The target is ferrous iron transport protein A from Rhodococcus sp. D2-41.

Target sequence: MNLPRRRGGTGLAAAQVGVLVRLGAVEVDGTERLRLAEFGLRPGAVVTVLSHTAGGGRLVGFGANRIVLDRRTAGRLTVEGVA

Starting nanobody, numbered sequentially along its chain: EVQLVESGGGLVQPGGSLRLSCAASDYLSRFITIGWYRQAPGKGREFVAAIFFGGSTAYADSVKGRFTISRDNSKNTVYLQMNSLRAEDTAVYYCAALDRYDPNALYWGQGTQVTVSS

Predicted starting complex, target first:
Amino acid sequence: MNLPRRRGGTGLAAAQVGVLVRLGAVEVDGTERLRLAEFGLRPGAVVTVLSHTAGGGRLVGFGANRIVLDRRTAGRLTVEGVA
Amino acid sequence: EVQLVESGGGLVQPGGSLRLSCAASDYLSRFITIGWYRQAPGKGREFVAAIFFGGSTAYADSVKGRFTISRDNSKNTVYLQMNSLRAEDTAVYYCAALDRYDPNALYWGQGTQVTVSS
Repeated sequence: MNLPRRRGGTGLAAAQVGVLVRLGAVEVDGTERLRLAEFGLRPGAVVTVLSHTAGGGRLVGFGANRIVLDRRTAGRLTVEGVA
Repeated sequence: EVQLVESGGGLVQPGGSLRLSCAASDYLSRFITIGWYRQAPGKGREFVAAIFFGGSTAYADSVKGRFTISRDNSKNTVYLQMNSLRAEDTAVYYCAALDRYDPNALYWGQGTQVTVSS
């Protein structure tokens, strides 16, 4: 894992705003995993956190899409560095 | 394929300044984000700065207040103004961009060397 790690979080929830990361395992239940996959949030996707939202969520950018994930969900999307 | 070409690296004394350029072979509006990473000898690549499609910016804590990312859309070029340079800023600096239209397309430049030495 080559990604700089933020204190106090895991997965995409710990990613610094602006840092490019590649999704690994999406560790949510099957229904939510299918929903995320329909948006394109599946293993192999390159994404970035665009901002933190109120309540601790993350605005996530990938392709032409911007999706808000709550902190718990973002924390269950495993990530690795793109370098 | 999209190409990113960095320039502006060089040798500079501590406290000095350099401006890096990243020229893209396509419009900057193609990218959801474009920015800079750096790799010091013996270390992994680390994030430096990014500018998003909408114009907002993000910086690594180690460079905030010293580095400024900007862009010129008419020249398809992103800049990194580096001031108050320190020995620990010595690294190869890479431009990286994430395609807005192809979610798996990540582009890298070849890198430009910045050396800060007293």

All structures and outcomes described here are computed predictions, not measurements, and real binding may differ.

## Trial 1: positions 59, 98 and 106

The binder receives arginine in place of Tyr59, tyrosine in place of Leu98 and isoleucine in place of Leu106. The backbone of Tyr59 hydrogen-bonds to target Gln16. In CDR3, Leu98 rests against target Leu20, Val46 and Val47, and Leu106 against Val82.

This mutant should bind less avidly than the current lead, which is the starting design. It has no reliable predicted placement on the target, so contacts cannot explain the result.

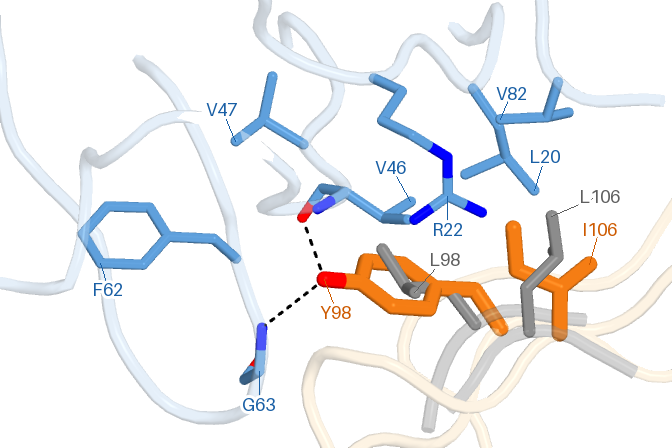
Tyrosine in place of Leu98 and isoleucine in place of Leu106 near target Leu20, Val46 and Val82, with old side chains gray, new ones orange and target residues blue. Dashes in these pictures mark polar contacts in a single prediction; the text goes by what most predictions agree on, which may be fewer bonds.

## Trial 2: positions 32 and 58

The edits are valine in place of Ile32, a CDR1 residue touching target Gly61, and threonine in place of Ala58, a CDR2 residue touching target Val17.

The prediction is for weaker binding than the current lead's. The bound arrangement is again uncertain, and the two edits cannot be judged separately.

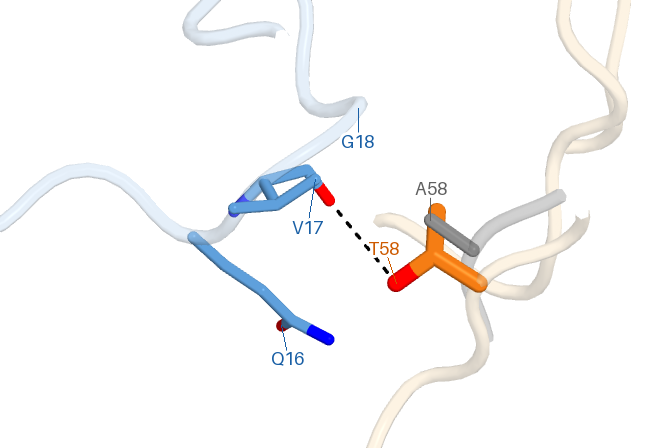
Threonine in place of Ala58, with target Gln16, Val17 and Gly18.

## Trial 3: positions 52, 59 and 106

This trial puts methionine in place of Phe52, tryptophan in place of Tyr59 and valine in place of Leu106. Phe52, in CDR2, covers target Val17, Gly18 and Leu50. Tyr59 bonds to target Gln16, and Leu106 meets Val82.

Relative to the current lead, the predicted interaction is neither stronger nor weaker, and the edits are set aside. Met52 retains target Val17 and Leu50, Trp59 keeps the backbone bond, and Val106 shifts to target Val46. Binder Ile32 also reaches target Phe62 and Gly63. Comparable nonpolar contacts seem to replace those given up.

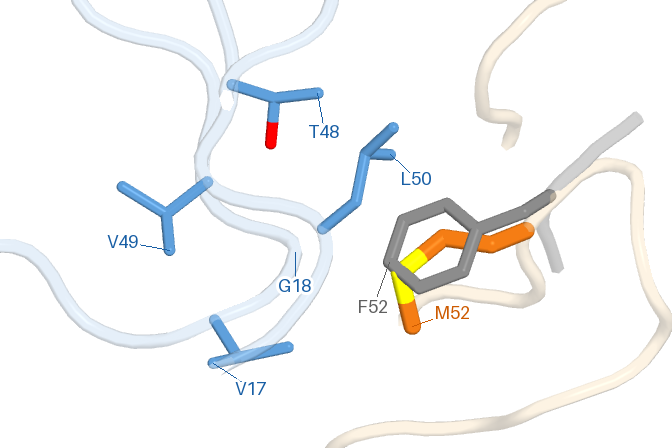
Methionine in place of Phe52, with target Val17, Gly18 and Leu50.

## Trial 4: positions 52, 58 and 106

Here the binder has tyrosine in place of Phe52, lysine in place of Ala58 and isoleucine in place of Leu106. Phe52 and Ala58 both contact target Val17, while Leu106 lies against Val82.

The mutant should bind far less avidly than the current lead, and no dependable complex emerges. A hydroxyl and a charge may be unwelcome near the nonpolar Val17, but there are no contacts to confirm this.

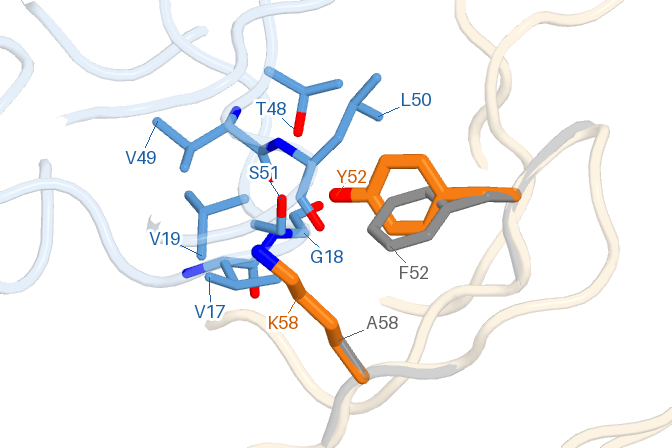
Tyrosine in place of Phe52 and lysine in place of Ala58, laid onto the earlier design's pose beside target Val17, Gly18 and Leu50.

## Trial 5: positions 52 and 53

Two CDR2 neighbors change, with methionine in place of Phe52 and aspartate in place of Phe53. Phe52 sits on target Val17, Gly18 and Leu50, whereas Phe53 only grazes target Arg66.

Predicted binding improves, and this variant becomes the current lead. Met52 keeps all three contacts, and Asp53 forms a salt bridge with Arg66. Binder Ile32 moves from target Gly61 to Phe62 and Gly63, and binder Ala50 settles against target Gly18. Pairing an acid with the arginine is a plausible source of the gain, although neither edit is tested alone.

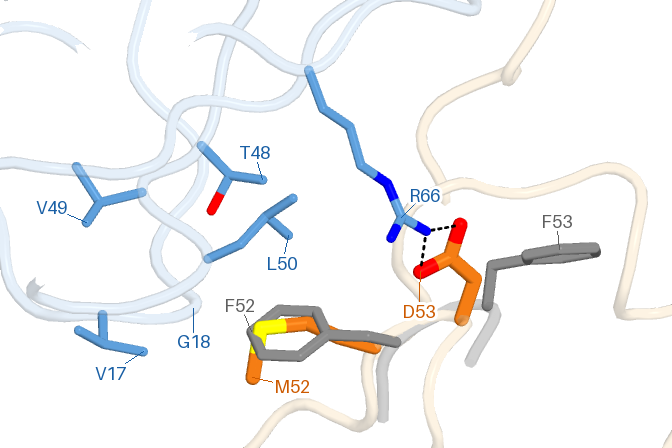
Methionine in place of Phe52 and aspartate in place of Phe53, with target Val17, Leu50 and Arg66.

## Trial 6: position 32

The single edit is aspartate in place of Ile32, which now contacts target Phe62 and Gly63.

Relative to the current lead, it makes the predicted interaction weaker. Asp32 keeps Gly63 and adds a second salt bridge to target Arg66, and binder Pro103 gains a backbone hydrogen bond with target Val46. The Phe62 contact disappears, however. In this setting, the new bonds apparently do not repay the lost packing and the cost of stripping water from a carboxylate.

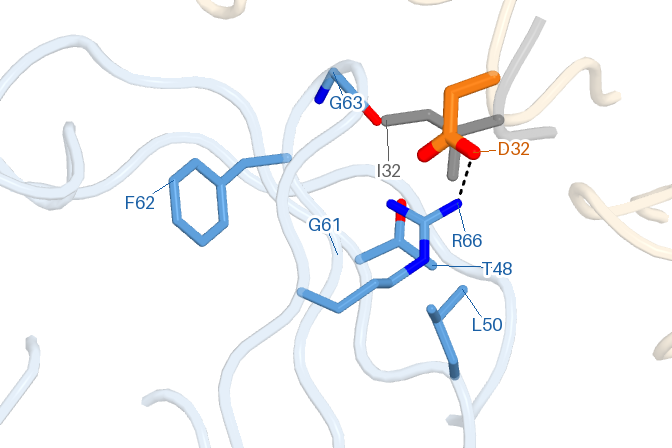
Aspartate in place of Ile32, with target Phe62, Gly63 and Arg66.

## Trial 7: position 98

This trial puts phenylalanine in place of Leu98, which in the current lead touches target Leu20 and Val46.

The mutant should bind more avidly and becomes the current lead. Phe98 keeps both contacts and extends to target Val47 and Phe62. The larger ring probably fills this hydrophobic patch more completely, outweighing the loss of two small contacts, between binder Ala50 and target Gly18 and between binder Ala58 and target Val17.

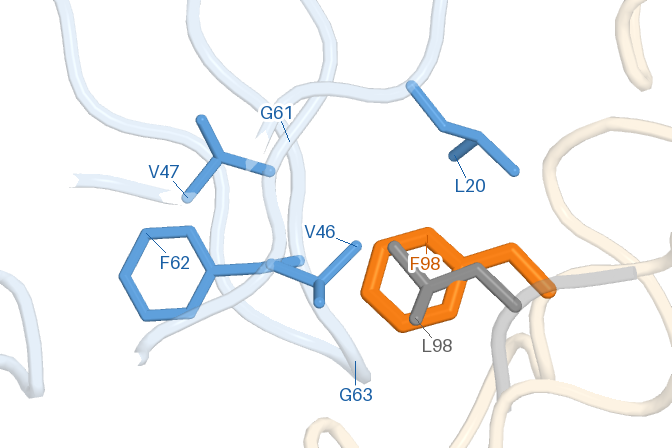
Phenylalanine in place of Leu98, with target Leu20, Val46, Val47 and Phe62.

## Trial 8: positions 52 and 98

The edits are leucine in place of Met52, which contacts target Val17 and Gly18, and leucine in place of Phe98, which spans target Leu20, Val46, Val47 and Phe62.

Binding is predicted to weaken against the current lead. Leu52 trades Val17 for target Leu50. Leu98 no longer reaches Val47 or Phe62, and binder Pro103 loses target Phe62 and Gly63. Undoing the previous gain at position 98 may account for the decline, so the effect of Leu52 remains unclear.

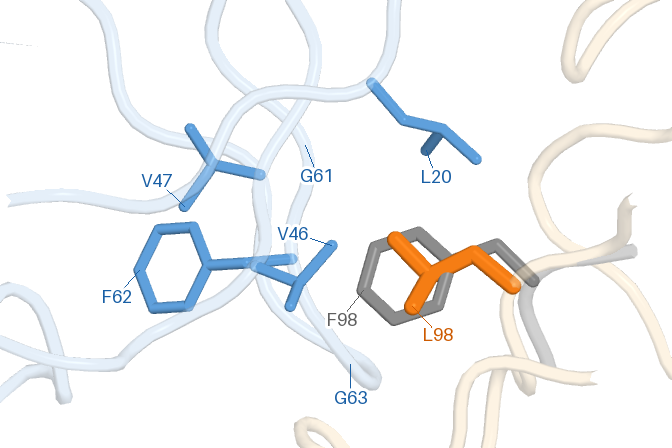
Leucine in place of Phe98, with target Leu20, Val46, Val47 and Phe62.

## Trial 9: position 32

Aspartate in place of Ile32 is tried again, now alongside Phe98. In this background the isoleucine touches target Leu50, Phe62 and Gly63.

Relative to the current lead, the predicted interaction is far weaker. No trustworthy pose is available to show why. Binder Ile32 and Phe98 share target Phe62, so the charge may disrupt a cluster of nonpolar side chains.

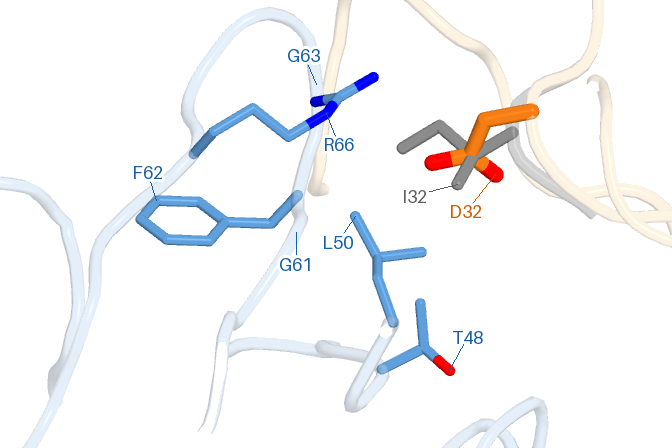
Aspartate in place of Ile32, laid onto the earlier design's pose near target Leu50, Phe62 and Arg66.

## Trial 10: positions 50 and 100

The binder receives arginine in place of Ala50 and lysine in place of Arg100. Ala50, in CDR2, just brushes target Gly18. Arg100, in CDR3, shares a backbone hydrogen bond with target Ala64 and lies near the like charge of Arg66.

This mutant should bind less avidly than the current lead. The pose shifts, with Arg50 touching Gly18 and bonding to the backbone of target Val17, while Lys100 loses the Ala64 bond. The binder's Asp53 salt bridge and Tyr59 hydrogen bond also break. Despite new contacts from binder Thr33 and Tyr37, the rearrangement appears to cost more than it returns.

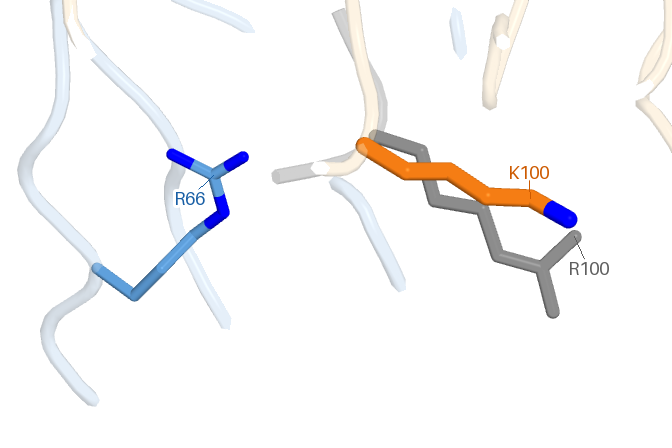
Lysine in place of Arg100 near target Arg66, with the old binder laid onto the new pose.

## Trial 11: positions 32, 52 and 106

The edits are leucine in place of Ile32, phenylalanine in place of Met52 and aspartate in place of Leu106. On the target, Ile32 touches Leu50, Phe62 and Gly63, Met52 touches Val17 and Gly18, and Leu106 touches Val82.

Predicted binding falls far below that of the current lead, and the binder's placement is uncertain. Putting a charge beside Val82 is the most drastic chemical change, but its share cannot be separated.

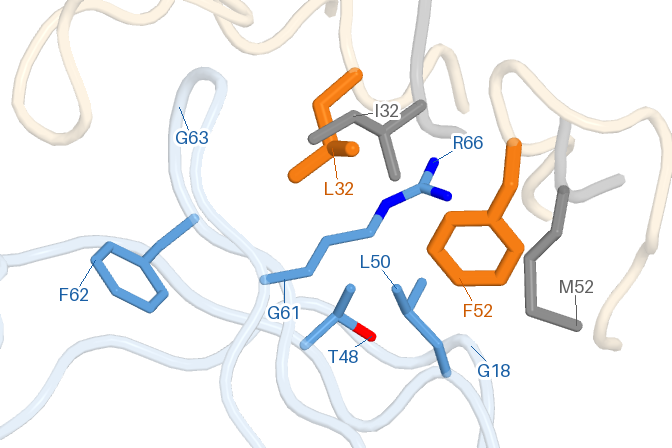
Leucine in place of Ile32 and phenylalanine in place of Met52, with target Gly18, Leu50 and Phe62.

## Trial 12: positions 32 and 101

This trial puts glutamate in place of Ile32 and asparagine in place of Tyr101. Ile32 lies against target Leu50, Phe62 and Gly63, while Tyr101, in CDR3, skims Gly63 and Ala64.

Relative to the current lead, the pair makes the predicted interaction much weaker. Glu32 keeps Leu50 and pairs with target Arg66, but binder Asp53 loses its own bridge. Asn101 makes no lasting contact, and binder Arg100 loses its bond to target Ala64. The glutamate seems to exchange one salt bridge for another while giving up packing.

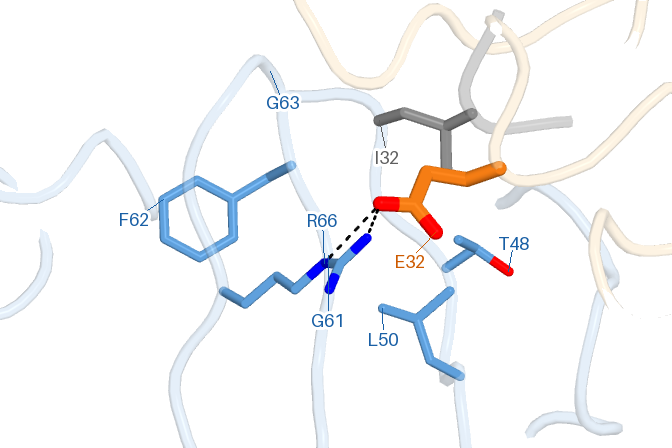
Glutamate in place of Ile32, with target Leu50, Phe62 and Arg66.

## Trial 13: position 59

The edit is threonine in place of Tyr59, whose backbone hydrogen-bonds to target Gln16.

The mutant should bind about as well as the current lead, which is retained. Thr59 makes the same bond. Because the main chain supplies it, the side chain probably matters little, as tryptophan also suggests in trial 3.

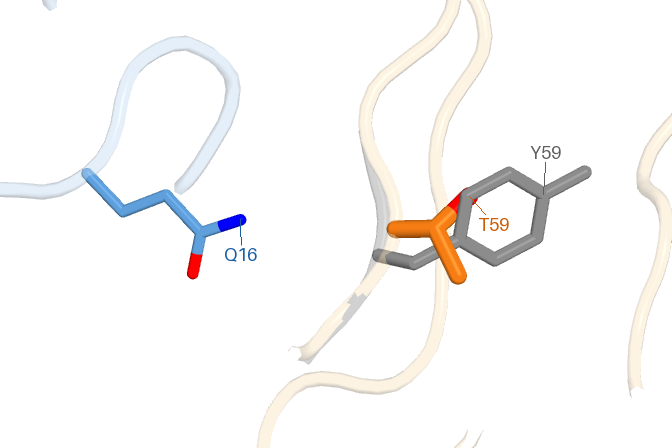
Threonine in place of Tyr59, with target Gln16.

## Trial 14: positions 101 and 106

The binder receives histidine in place of Tyr101, which lightly touches target Gly63 and Ala64, and aspartate in place of Leu106, which rests on target Val82.

The prediction is for much weaker binding than the current lead's. His101 remains peripheral. Asp106 leaves Val82, contacts target Val46 and forms a salt bridge with target Arg22, while binder Thr33 loses target Leu20. A carboxylate may suit this valine-lined area poorly even with a partner, consistent with trial 11, though neither trial isolates it.

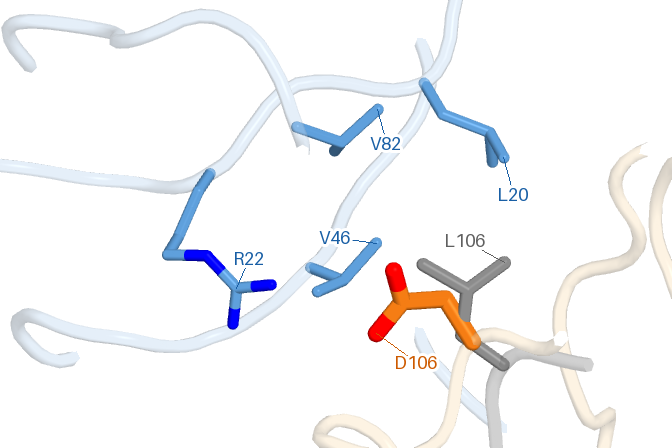
Aspartate in place of Leu106, with target Arg22, Val46 and Val82.

## Trial 15: positions 32, 98 and 105

The edits are aspartate in place of Ile32, serine in place of Phe98 and glycine in place of Ala105. Ile32 contacts target Leu50, Phe62 and Gly63, and Phe98 contacts Leu20, Val46, Val47 and Phe62. Ala105, in CDR3, has no persistent partner.

Relative to the current lead, the predicted interaction is stronger, and all three edits are carried forward. Asp32 bridges to target Arg66, while Ser98 and Gly105 make only glancing contacts. Binder Thr33 now rests on target Thr48 and hydrogen-bonds to it, and binder Ala50 regains target Gly18.

Asp32 alone is unfavorable in trials 6 and 9, so its value evidently depends on one or both companions. Smaller CDR3 residues may let CDR1 settle into a polar arrangement that replaces the hydrophobic cluster.

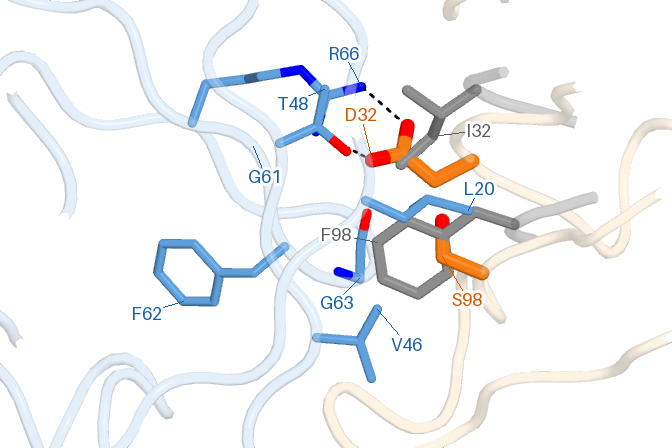
Aspartate in place of Ile32 and serine in place of Phe98, with target Leu20, Val46, Thr48 and Arg66.

## Trial 16: position 33

The edit is alanine in place of Thr33, a CDR1 residue that contacts target Leu20 and Thr48 and hydrogen-bonds to the latter.

This mutant should bind far less avidly than the current lead. Ala33 scarcely reaches either residue. Threonine offers both a hydroxyl and a methyl group, and losing hydrogen bonding and packing together probably explains the size of the drop.

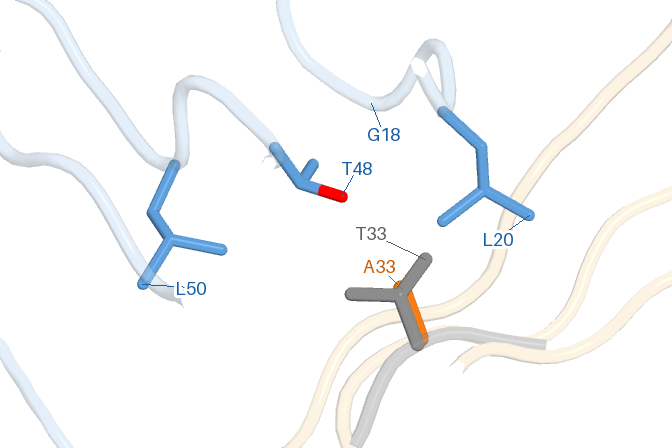
Alanine in place of Thr33, with target Leu20 and Thr48.

## Trial 17: positions 32, 58 and 105

This trial puts glutamate in place of Asp32, asparagine in place of Ala58 and proline in place of Gly105. Asp32 pairs with target Arg66, Ala58 touches Val17, and Gly105 grazes Val46.

Predicted binding weakens greatly against the current lead. Glu32 keeps the bridge and touches target Leu50, Asn58 bonds to the Val17 backbone, and Pro105 brushes target Gly63. However, binder Asp53 loses Arg66, and binder Thr33 exchanges its Thr48 bond for one to the backbone of target Gly18. As in trial 12, the longer acid may displace its neighbors, although the other edits could contribute.

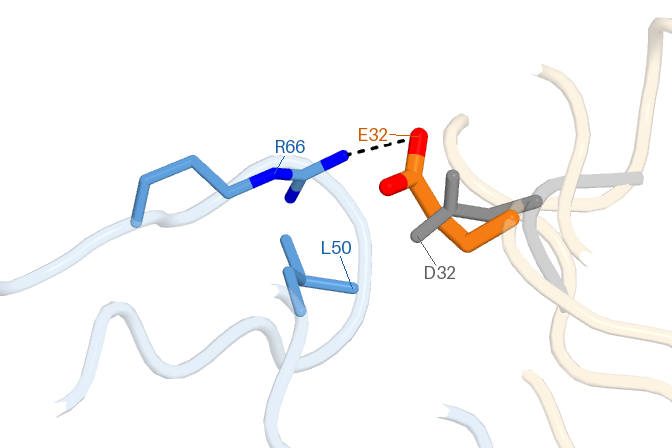
Glutamate in place of Asp32 near target Leu50 and Arg66, with the old binder laid onto the new pose.

## Trial 18: positions 50 and 97

The edits are glycine in place of Ala50, which sits against target Gly18, and isoleucine in place of Ala97, a CDR3 residue at the fringe of target Leu20.

Relative to the current lead, the predicted interaction is weaker. Gly50 hardly meets Gly18 and Ile97 gains no real contact, though binder Met52 picks up target Thr48. The missing methyl group may matter, or the bulkier isoleucine may disturb the binder itself.

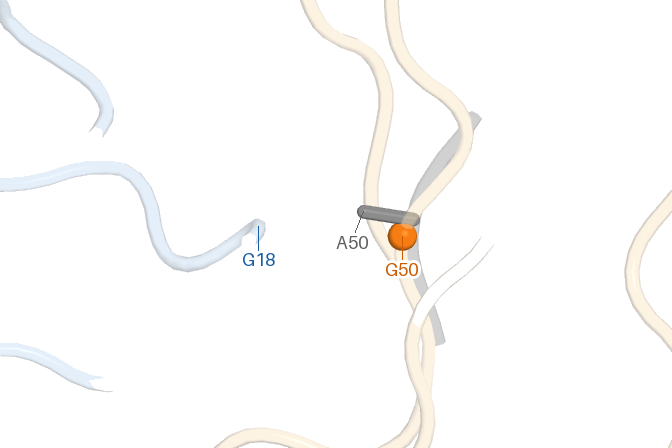
Glycine in place of Ala50, with target Gly18.

## Trial 19: positions 32, 59 and 104

The binder receives leucine in place of Asp32, arginine in place of Tyr59 and lysine in place of Asn104. Asp32 pairs with target Arg66, and Tyr59 bonds to Gln16. Asn104, in CDR3, bonds through its backbone to target Arg22 and also to the backbone of target Ala45.

The mutant should bind much as the current lead does, and it is not adopted. Leu32 rests on target Gly61 and Phe62, and Arg59 only skims Gln16. Lys104 keeps the Arg22 bond but trades Ala45 for contact with target Arg42 and Gly44. Added packing, including some from binder Met52, Ser98 and Arg100, seems to offset the lost polar bonds.

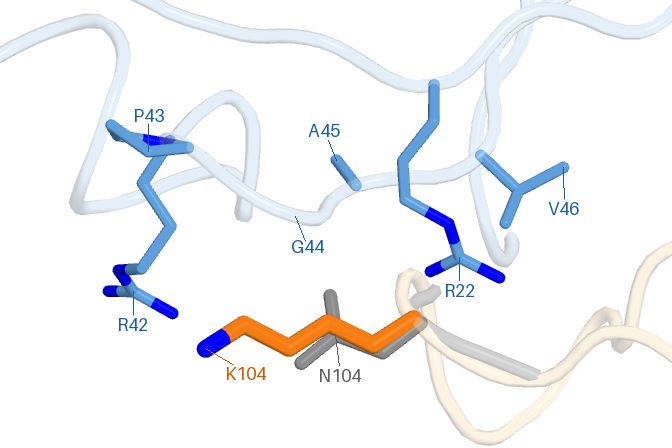
Lysine in place of Asn104, with target Arg22, Arg42, Gly44 and Ala45.

## What the target favors

The best design overall comes from trial 15 and carries Asp32, Met52, Asp53, Ser98 and Gly105. Its interface is modelled with confidence, and its predicted binding is far better than that of the starting design.

Final sequence: EVQLVESGGGLVQPGGSLRLSCAASDYLSRFDTIGWYRQAPGKGREFVAAIMDGGSTAYADSVKGRFTISRDNSKNTVYLQMNSLRAEDTAVYYCAASDRYDPNGLYWGQGTQVTVSS

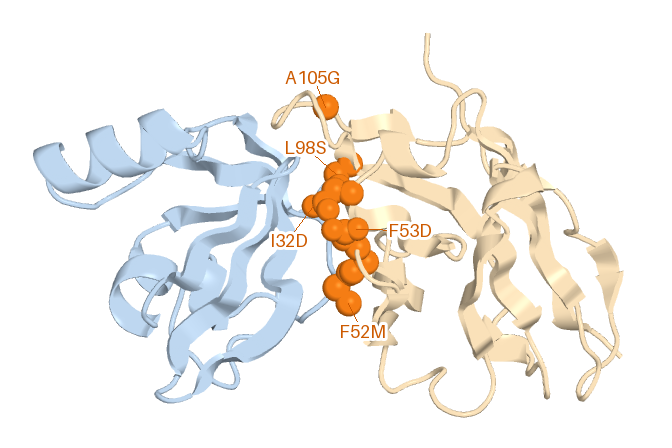
The final complex, with the target pale blue, the binder pale orange and side chains that differ from the start as orange spheres.

The predictions favor threonine at binder position 33, against target Leu20 and Thr48, and aspartate at 53, facing target Arg66. Binder positions 32 and 98 are best chosen together. Isoleucine with phenylalanine gives a hydrophobic fit around target Phe62, but aspartate with serine, accompanied by Gly105, fares better.

The favored design keeps nonpolar side chains on the flanks. Binder Phe47, Ala50, Met52 and Ala58 cover the stretch around target Val17 and Gly18, while Leu106 and Trp108 cover target Val82. Binder Tyr37, Tyr59, Arg100, Pro103 and Asn104 add hydrogen bonds involving backbone atoms, and position 59 tolerates quite different side chains.

The predictions argue against alanine at binder position 33, and against aspartate at 32 without its companion edits. Less certainly, because they appear only in combination, they disfavor glutamate at 32, aspartate at 106 and larger polar residues at 50 or 58. A new salt bridge appears most useful where it leaves the neighboring contacts intact.